The target is an FkbM family methyltransferase from an unclassified Mucilaginibacter.

Target sequence: MFYRILSKIERVCANYQGKGVHKIKGEVSTIAKFISNPKLAIDIGGNIGAYSALLKLKFPDISIHLFEPAQYNYDQLITRFRDDDKVTINKAAVSDSNGVVNLFFNVAGSELASLNKRRLNHLGISLELIEQVASVKFEDYWNTSLLKSNIDIVKLDVEGHELTVLKGMGEAIKHIKVIQFEFGGCNIDSKTYFQDFWYFFKENGFSINRITPFGVMPINFYSEHHEAFVTTNFICVNTGLF

Starting minibinder: MTVREILIATLRGQVIQDLIANEFGGEDYSEAELAAGVVKALSHFYKSLKELDDDIDAYVDNFLAEAEAEESR

Nothing here has been measured in the lab: all structures and effects on binding are computed predictions.

## Round 1: His44 to Gln

Changing His44 to Gln, in a loop of the binder, improves predicted binding. Neither the histidine nor the glutamine is in consistent contact with the target at this stage, so the contacts don't explain the gain. A flexible, neutral amide may suit the loop differently from an imidazole ring, but that is only a guess. The Gln44 design becomes the reference, meaning the best design so far, on which the next edit is made and judged.

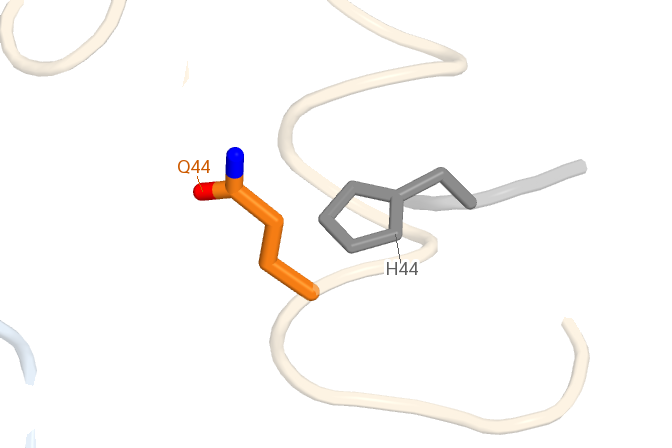
His44 to Gln, with the old binder laid onto the new pose, the old side chain in gray and the new one in orange; target residues, blue in the close-ups, are too distant to appear here. Each close-up shows one of several predicted models, with close polar atoms joined by dashes; only those that persist from model to model count as bonds in the text.

## Round 2: Phe63 to Ile

Phe63 to Ile, in the binder's third helix, is predicted to be very damaging. The phenylalanine lies against Lys8, Arg11 and Val12 on a target helix, whereas isoleucine reaches only Arg11. Binder Tyr59 also loses touch with target Val12, and binder Glu71 loses its salt bridge to target Lys8, although binder Leu11 picks up target Phe214.

Lysine and arginine have long hydrocarbon stems which, beside a valine, can make a good bed for an aromatic ring. The shorter, branched isoleucine probably cannot cover that surface. The reference keeps Phe63.

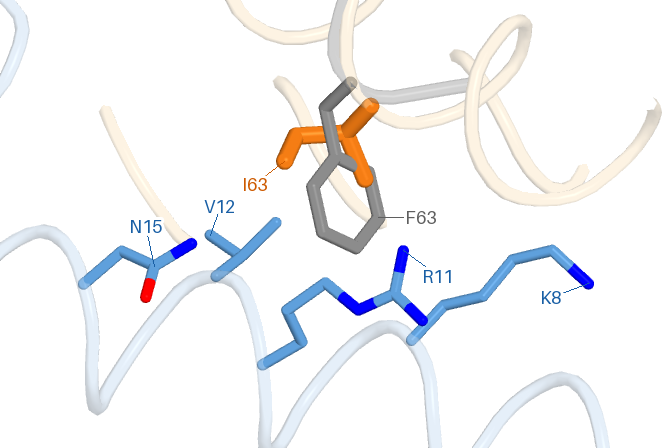
Phe63 to Ile beside target Lys8, Arg11, Val12 and Asn15.

## Round 3: Leu42 to Phe

In the binder's second helix, Leu42 to Phe is predicted to stabilize the complex. Neither side chain settles against the target in this comparison. Elsewhere, binder Leu11 gains a contact with target Phe214, while binder Phe45 loses one with target Pro218. The larger ring might adjust how the binder's own helices and loop fit together, though no direct contact accounts for the result. Phe42 joins Gln44 in the reference.

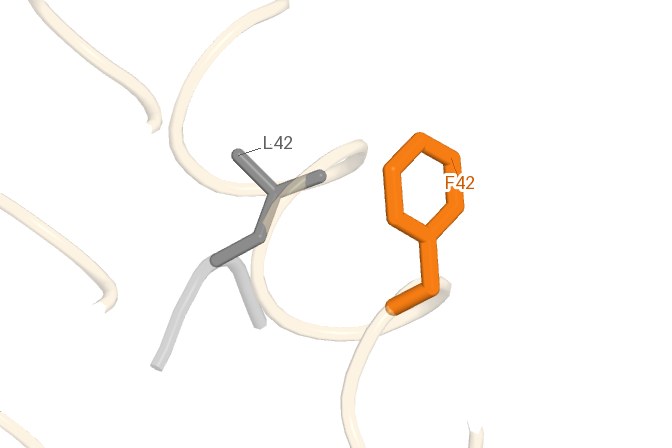
Leu42 to Phe, with the old binder overlaid on the new pose and no target residue near enough to draw.

## Round 4: Phe63 to Val and Glu70 to Leu

With Phe63 to Val and Glu70 to Leu together in the binder's third helix, predicted binding is sharply reduced. In the reference, Phe63 covers target Lys8, Arg11 and Val12, and Glu70 forms a salt bridge with that same Arg11. The variant cannot be placed reliably on the target, so there are no new contacts to read.

Valine is much smaller than phenylalanine, and leucine has no charge to offer an arginine. Round 2 suggests that losing the ring could be enough, but the cost of each edit cannot be separated here. Both are dropped.

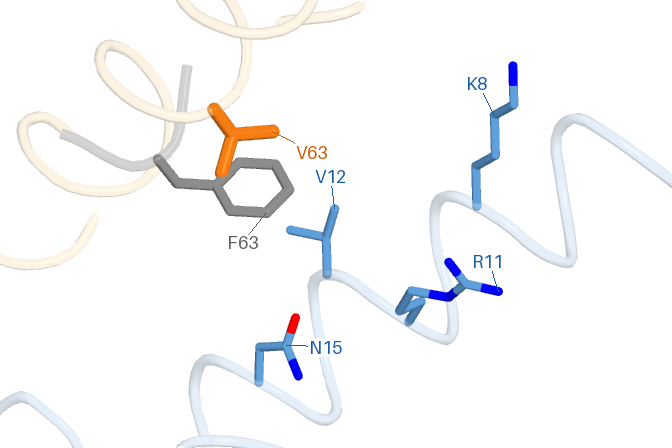
Phe63 to Val, shown with target Lys8, Arg11, Val12 and Asn15.

## Round 5: Gln14 to Leu and Glu23 to Gly

Gln14 to Leu in the binder's first helix, paired with Glu23 to Gly in the following loop, is predicted to be advantageous. Gln14 rests against target Cys13 and Tyr16 and hydrogen bonds to target Gln17. Leucine gives up the hydrogen bond but keeps the packing, and its nonpolar side chain plausibly suits a cysteine and an aromatic ring. Glu23 has no lasting partner on the target, while Gly23 just grazes target Phe221 and may let the loop turn more easily.

The surrounding interface changes too. Binder Leu19, Phe24 and Phe42 gain contacts with target Met217, Pro218 and Val216, respectively. In exchange, binder Asn22 stops packing against target Asn220, binder Tyr59 leaves target Val12, and binder Glu66 loses a salt bridge to target Lys23. Neither edit can take the credit alone, and both go into the reference.

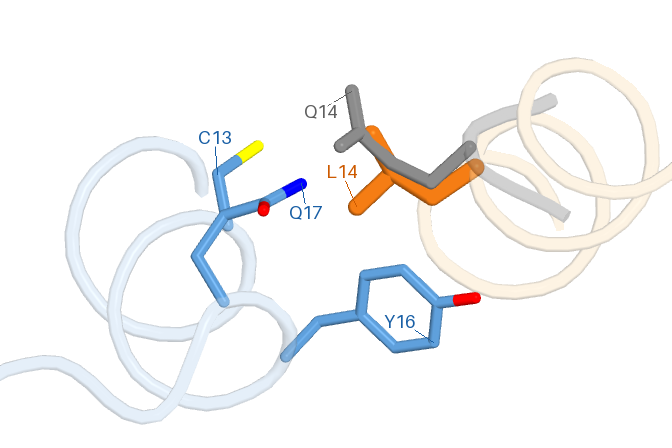
Gln14 to Leu next to target Cys13, Tyr16 and Gln17.

## Round 6: Ala9 to Met

Ala9 to Met, in the binder's first helix, is predicted to destabilize the complex severely. Neither residue keeps up a contact with the target, so the interface offers no direct explanation. One possibility is that the long methionine doesn't fit where a methyl group did and disturbs the binder's own packing. Ala9 stays.

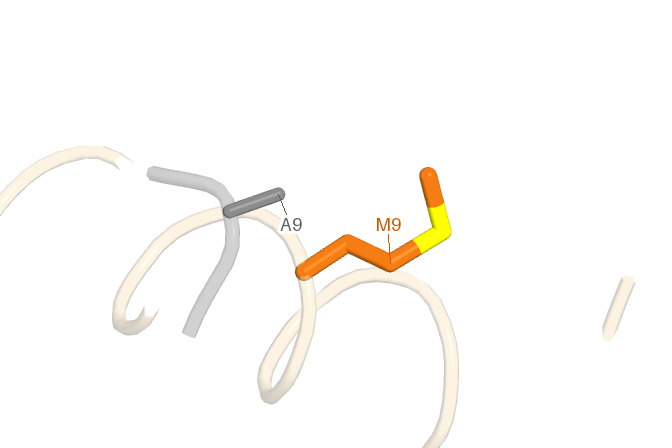
Ala9 to Met, with no target residue close enough to show.

## Round 7: Phe24 to Tyr

Predicted binding is essentially unchanged by Phe24 to Tyr, in the loop after the binder's first helix. Both rings sit against target Pro218. Tyrosine also touches target Asn220 and hydrogen bonds to it, and binder Ala41 gains a contact with target Pro218.

An added hydrogen bond need not pay off, since its partners must give up bonds to water to form it. The contact between ring and proline, common to both versions, is probably what matters. The reference retains Phe24.

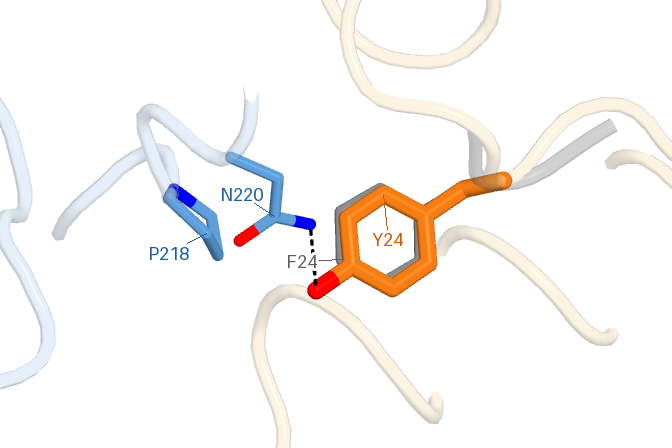
Phe24 to Tyr with target Pro218 and Asn220.

## Round 8: Asp55 to Ser

Changing Asp55 to Ser in the binder's third helix greatly reduces predicted binding. The aspartate only brushes target Phe214, and the serine has no regular contact at all. Yet the binder shifts on the target, and its first helix loses packing: Ile6 comes away from target Ile9, and Leu7 from target Lys8 and Val12.

So faint a local contact hardly explains so large an effect. Asp55 may instead help maintain the binder's shape or orientation, and it remains in the reference.

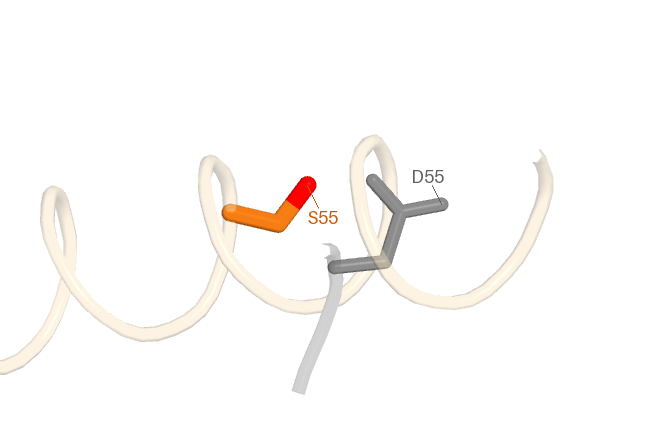
Asp55 to Ser, with the old binder superimposed on the new pose and no target residue within drawing range.

## Round 9: Phe45 to Ile

The binder loop edit Phe45 to Ile is predicted to be highly damaging. Phe45 spans two parts of the target, touching Thr30, Lys33 and Phe34 on a helix as well as Gly215 and Val216 where a loop runs into a strand. With isoleucine, no dependable bound arrangement emerges. A broad, flat ring can probably bridge these surfaces in a way that a compact, branched side chain cannot, even though both are hydrophobic. The edit is discarded.

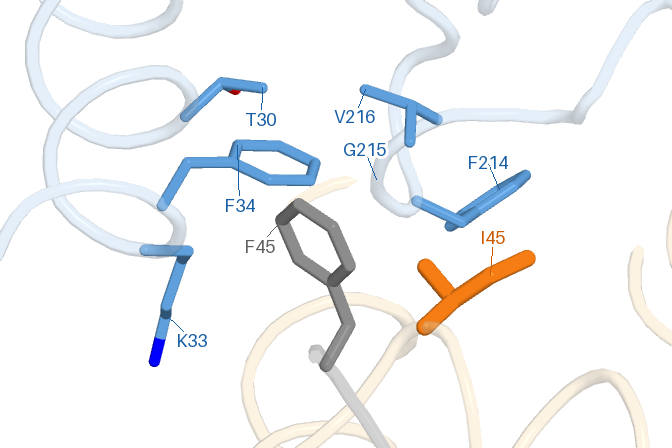
Phe45 to Ile, with the variant laid onto the reference pose among target Thr30, Lys33, Phe34, Phe214, Gly215 and Val216.

## Round 10: Phe24 to Arg

Phe24 to Arg, in the loop following the binder's first helix, is predicted to destabilize the complex strongly. The edit removes the ring that lies against target Pro218, and the variant's position on the target becomes uncertain. Aromatic faces pair well with proline rings. Since tyrosine is tolerated here, the likely problem is that a flexible, charged arginine is a poor substitute for that face. Phe24 is kept.

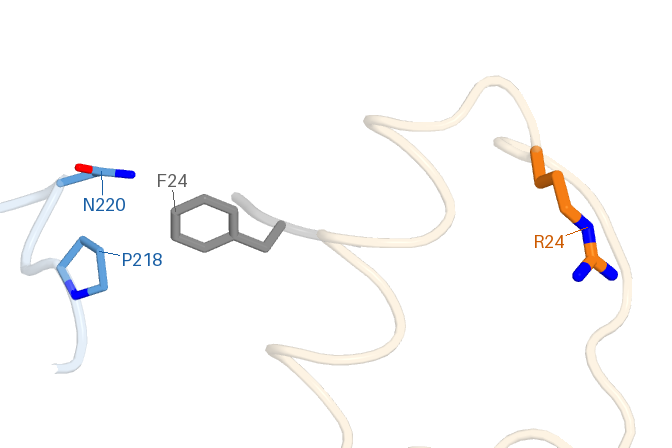
Phe24 to Arg, with the variant placed on the reference pose near target Pro218 and Asn220.

## Round 11: Glu51 to Asp

In the binder's third helix, Glu51 to Asp is predicted to be tolerated, with no clear gain or loss. Neither acid engages the target consistently, and the only contact gained is between binder Ala41 and target Pro218. Shortening a side chain away from the interface while keeping its charge plausibly changes little. The reference continues with Glu51.

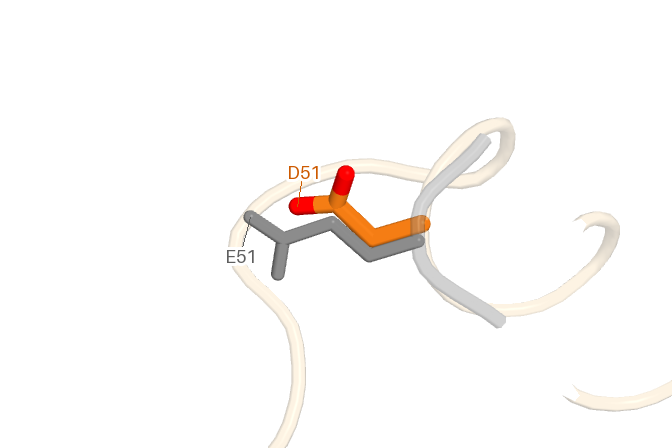
Glu51 to Asp, with the target too far away for any of its residues to be drawn.

## Round 12: Gln44 to His

Gln44 to His restores the binder's original loop residue and leaves predicted binding about the same. In the current reference, Gln44 leans on target Phe34, while histidine touches both Phe34 and target Lys33.

Reversing round 1 thus carries no evident cost. The edits adopted since then may have changed the loop's setting enough that either residue serves, a reminder that an edit's value can depend on the rest of the sequence. Gln44 stays.

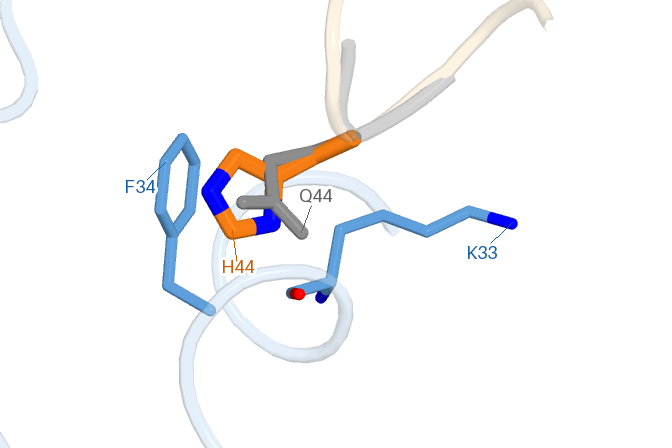
Gln44 to His alongside target Lys33 and Phe34.

## Round 13: Asn22 to Gln and Ala67 to Asp

Combining Asn22 to Gln in the binder's first helix with Ala67 to Asp in its third reduces predicted binding by a large margin. Asn22 hydrogen bonds to the target backbone at Pro218 and Asn220, and its own backbone also bonds to Asn220. Glutamine, one methylene longer, loses these bonds and only skims target Met217, Pro218 and Asn220. Nearby, binder Leu19 and Phe24 lose their hold on target Met217 and Pro218, respectively.

Ala67 lightly touches target Lys8 and Arg11. Asp67 forms salt bridges to both, but binder Glu70 loses its own bridge to Arg11, perhaps through competition. The lost backbone bonds, which need precise geometry, are a plausible cause of the drop, although neither edit is tested alone. Neither is carried forward.

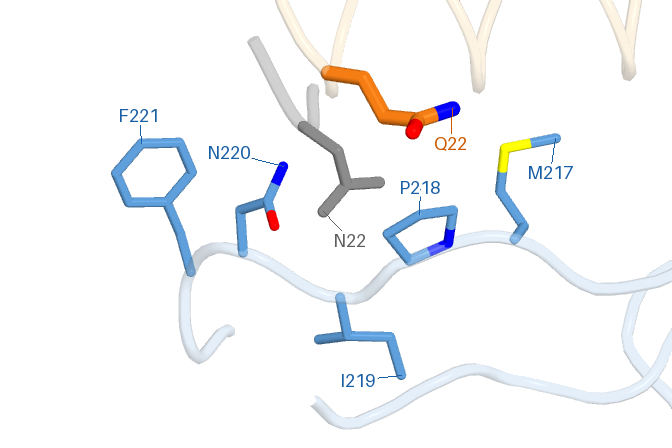
Asn22 to Gln beside the target stretch from Met217 to Phe221.

## Round 14: Phe42 to Glu

Phe42 to Glu, in the binder's second helix, is predicted to be damaging. By now the reference has Phe42 lying across target Gly215, Val216 and Met217. Glutamate makes no sustained contact with the target, and a new contact between binder Ala41 and target Pro218 does not make up the difference. A carboxylate probably prefers water to this largely nonpolar patch. Phe42 remains.

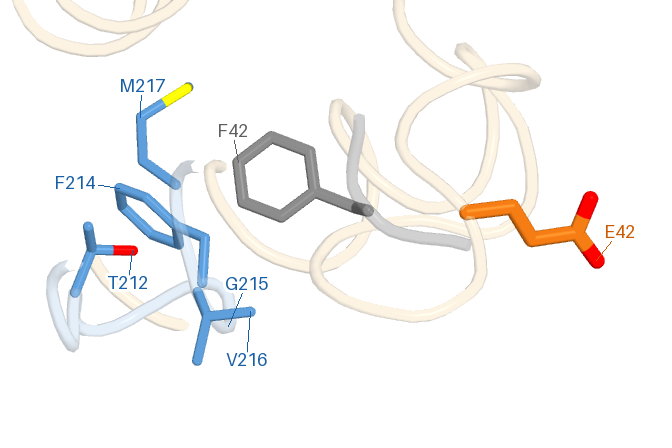
Phe42 to Glu with target Thr212, Phe214, Gly215, Val216 and Met217.

## Round 15: Phe42 to Tyr

At the same binder position, Phe42 to Tyr leaves predicted binding practically unchanged. Tyrosine keeps the contacts with target Val216 and Met217 and touches target Phe214 in place of Gly215. Taken with the leucine and glutamate results, this suggests that the position favors an aromatic ring and has room for a hydroxyl without benefiting from it. The reference is left as it is.

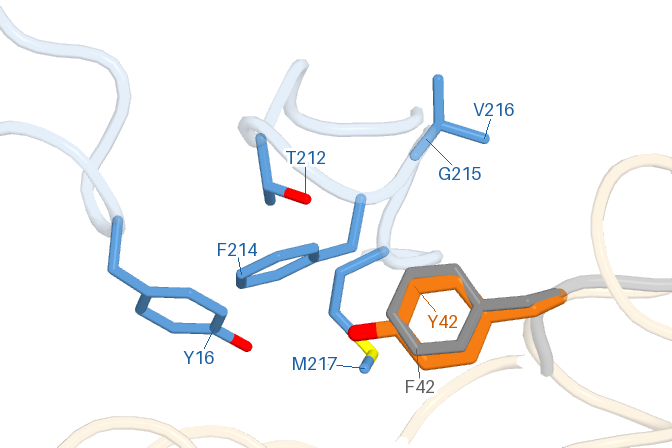
Phe42 to Tyr among target Tyr16, Thr212, Phe214, Gly215, Val216 and Met217.

## Round 16: Ile56 to Phe

Ile56 to Phe, in the binder's third helix, is predicted to destabilize the complex greatly. Ile56 sits against target Phe214, which binder Leu11, Tyr46, Leu52 and Tyr59 also surround. The variant has no convincing placement on the target. A bulkier, rigid ring probably overcrowds this cluster, though without a reliable structure that remains an inference. Ile56 is retained.

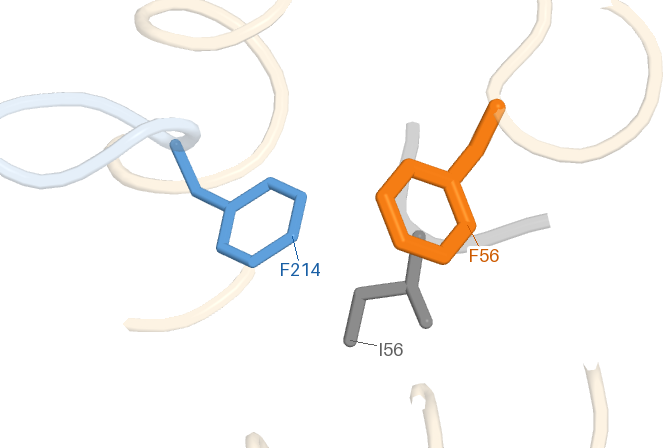
Ile56 to Phe, with the variant overlaid on the reference pose beside target Phe214.

## The final design and what the target wants

The best design is the reference established in round 5, carrying Gln14 to Leu, Glu23 to Gly, Leu42 to Phe and His44 to Gln. Its predicted binding is much improved over the start, and its interface is modelled with confidence.

Final sequence: MTVREILIATLRGLVIQDLIANGFGGEDYSEAELAAGVVKAFSQFYKSLKELDDDIDAYVDNFLAEAEAEESR

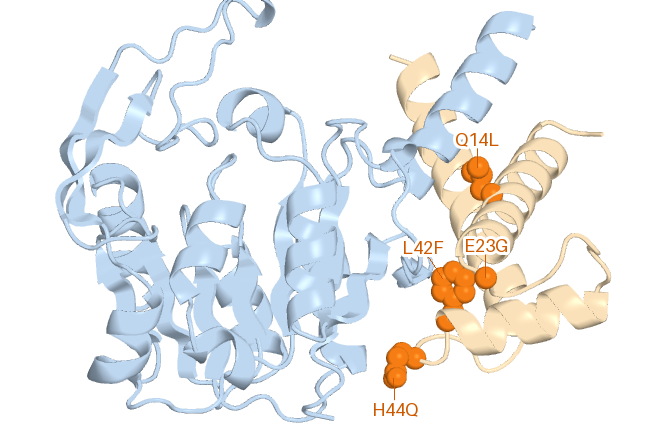
The whole final complex, with the target in pale blue, the binder in pale orange and the side chains that differ from the start as orange spheres.

Along the target helix from Ile5 to Tyr16, the predictions favor a nonpolar binder face, supplied by Val3, Ile6, Leu7, Leu11, Leu14 and Val15, together with a broad ring at binder position 63. Polar contacts flank it: binder Glu70 and Glu71 pair with target Arg11 and Lys8, binder Tyr59 bonds to target Asn15, and binder Asp18 links target Tyr16 and Arg210. Most of these roles are read from the modelled structure and are not tested by single edits.

Along the target stretch from Phe214 to Asn220, the predictions favor isoleucine over phenylalanine at binder position 56, and phenylalanine or tyrosine at binder positions 24 and 42. They also favor binder Phe45, which reaches across to the target helix carrying Phe34. The short amide of binder Asn22 looks worth keeping for its bonds to the target backbone.

The edits to avoid, by these predictions, are branched aliphatic residues in place of binder Phe45 or Phe63, arginine at 24, glutamate at 42 and extra bulk at 56. Binder Ala9 and Asp55 are also best left alone, despite having little or no contact with the target. Overall, well-fitted rings and nonpolar packing appear to count for more here than added hydrogen bonds or salt bridges.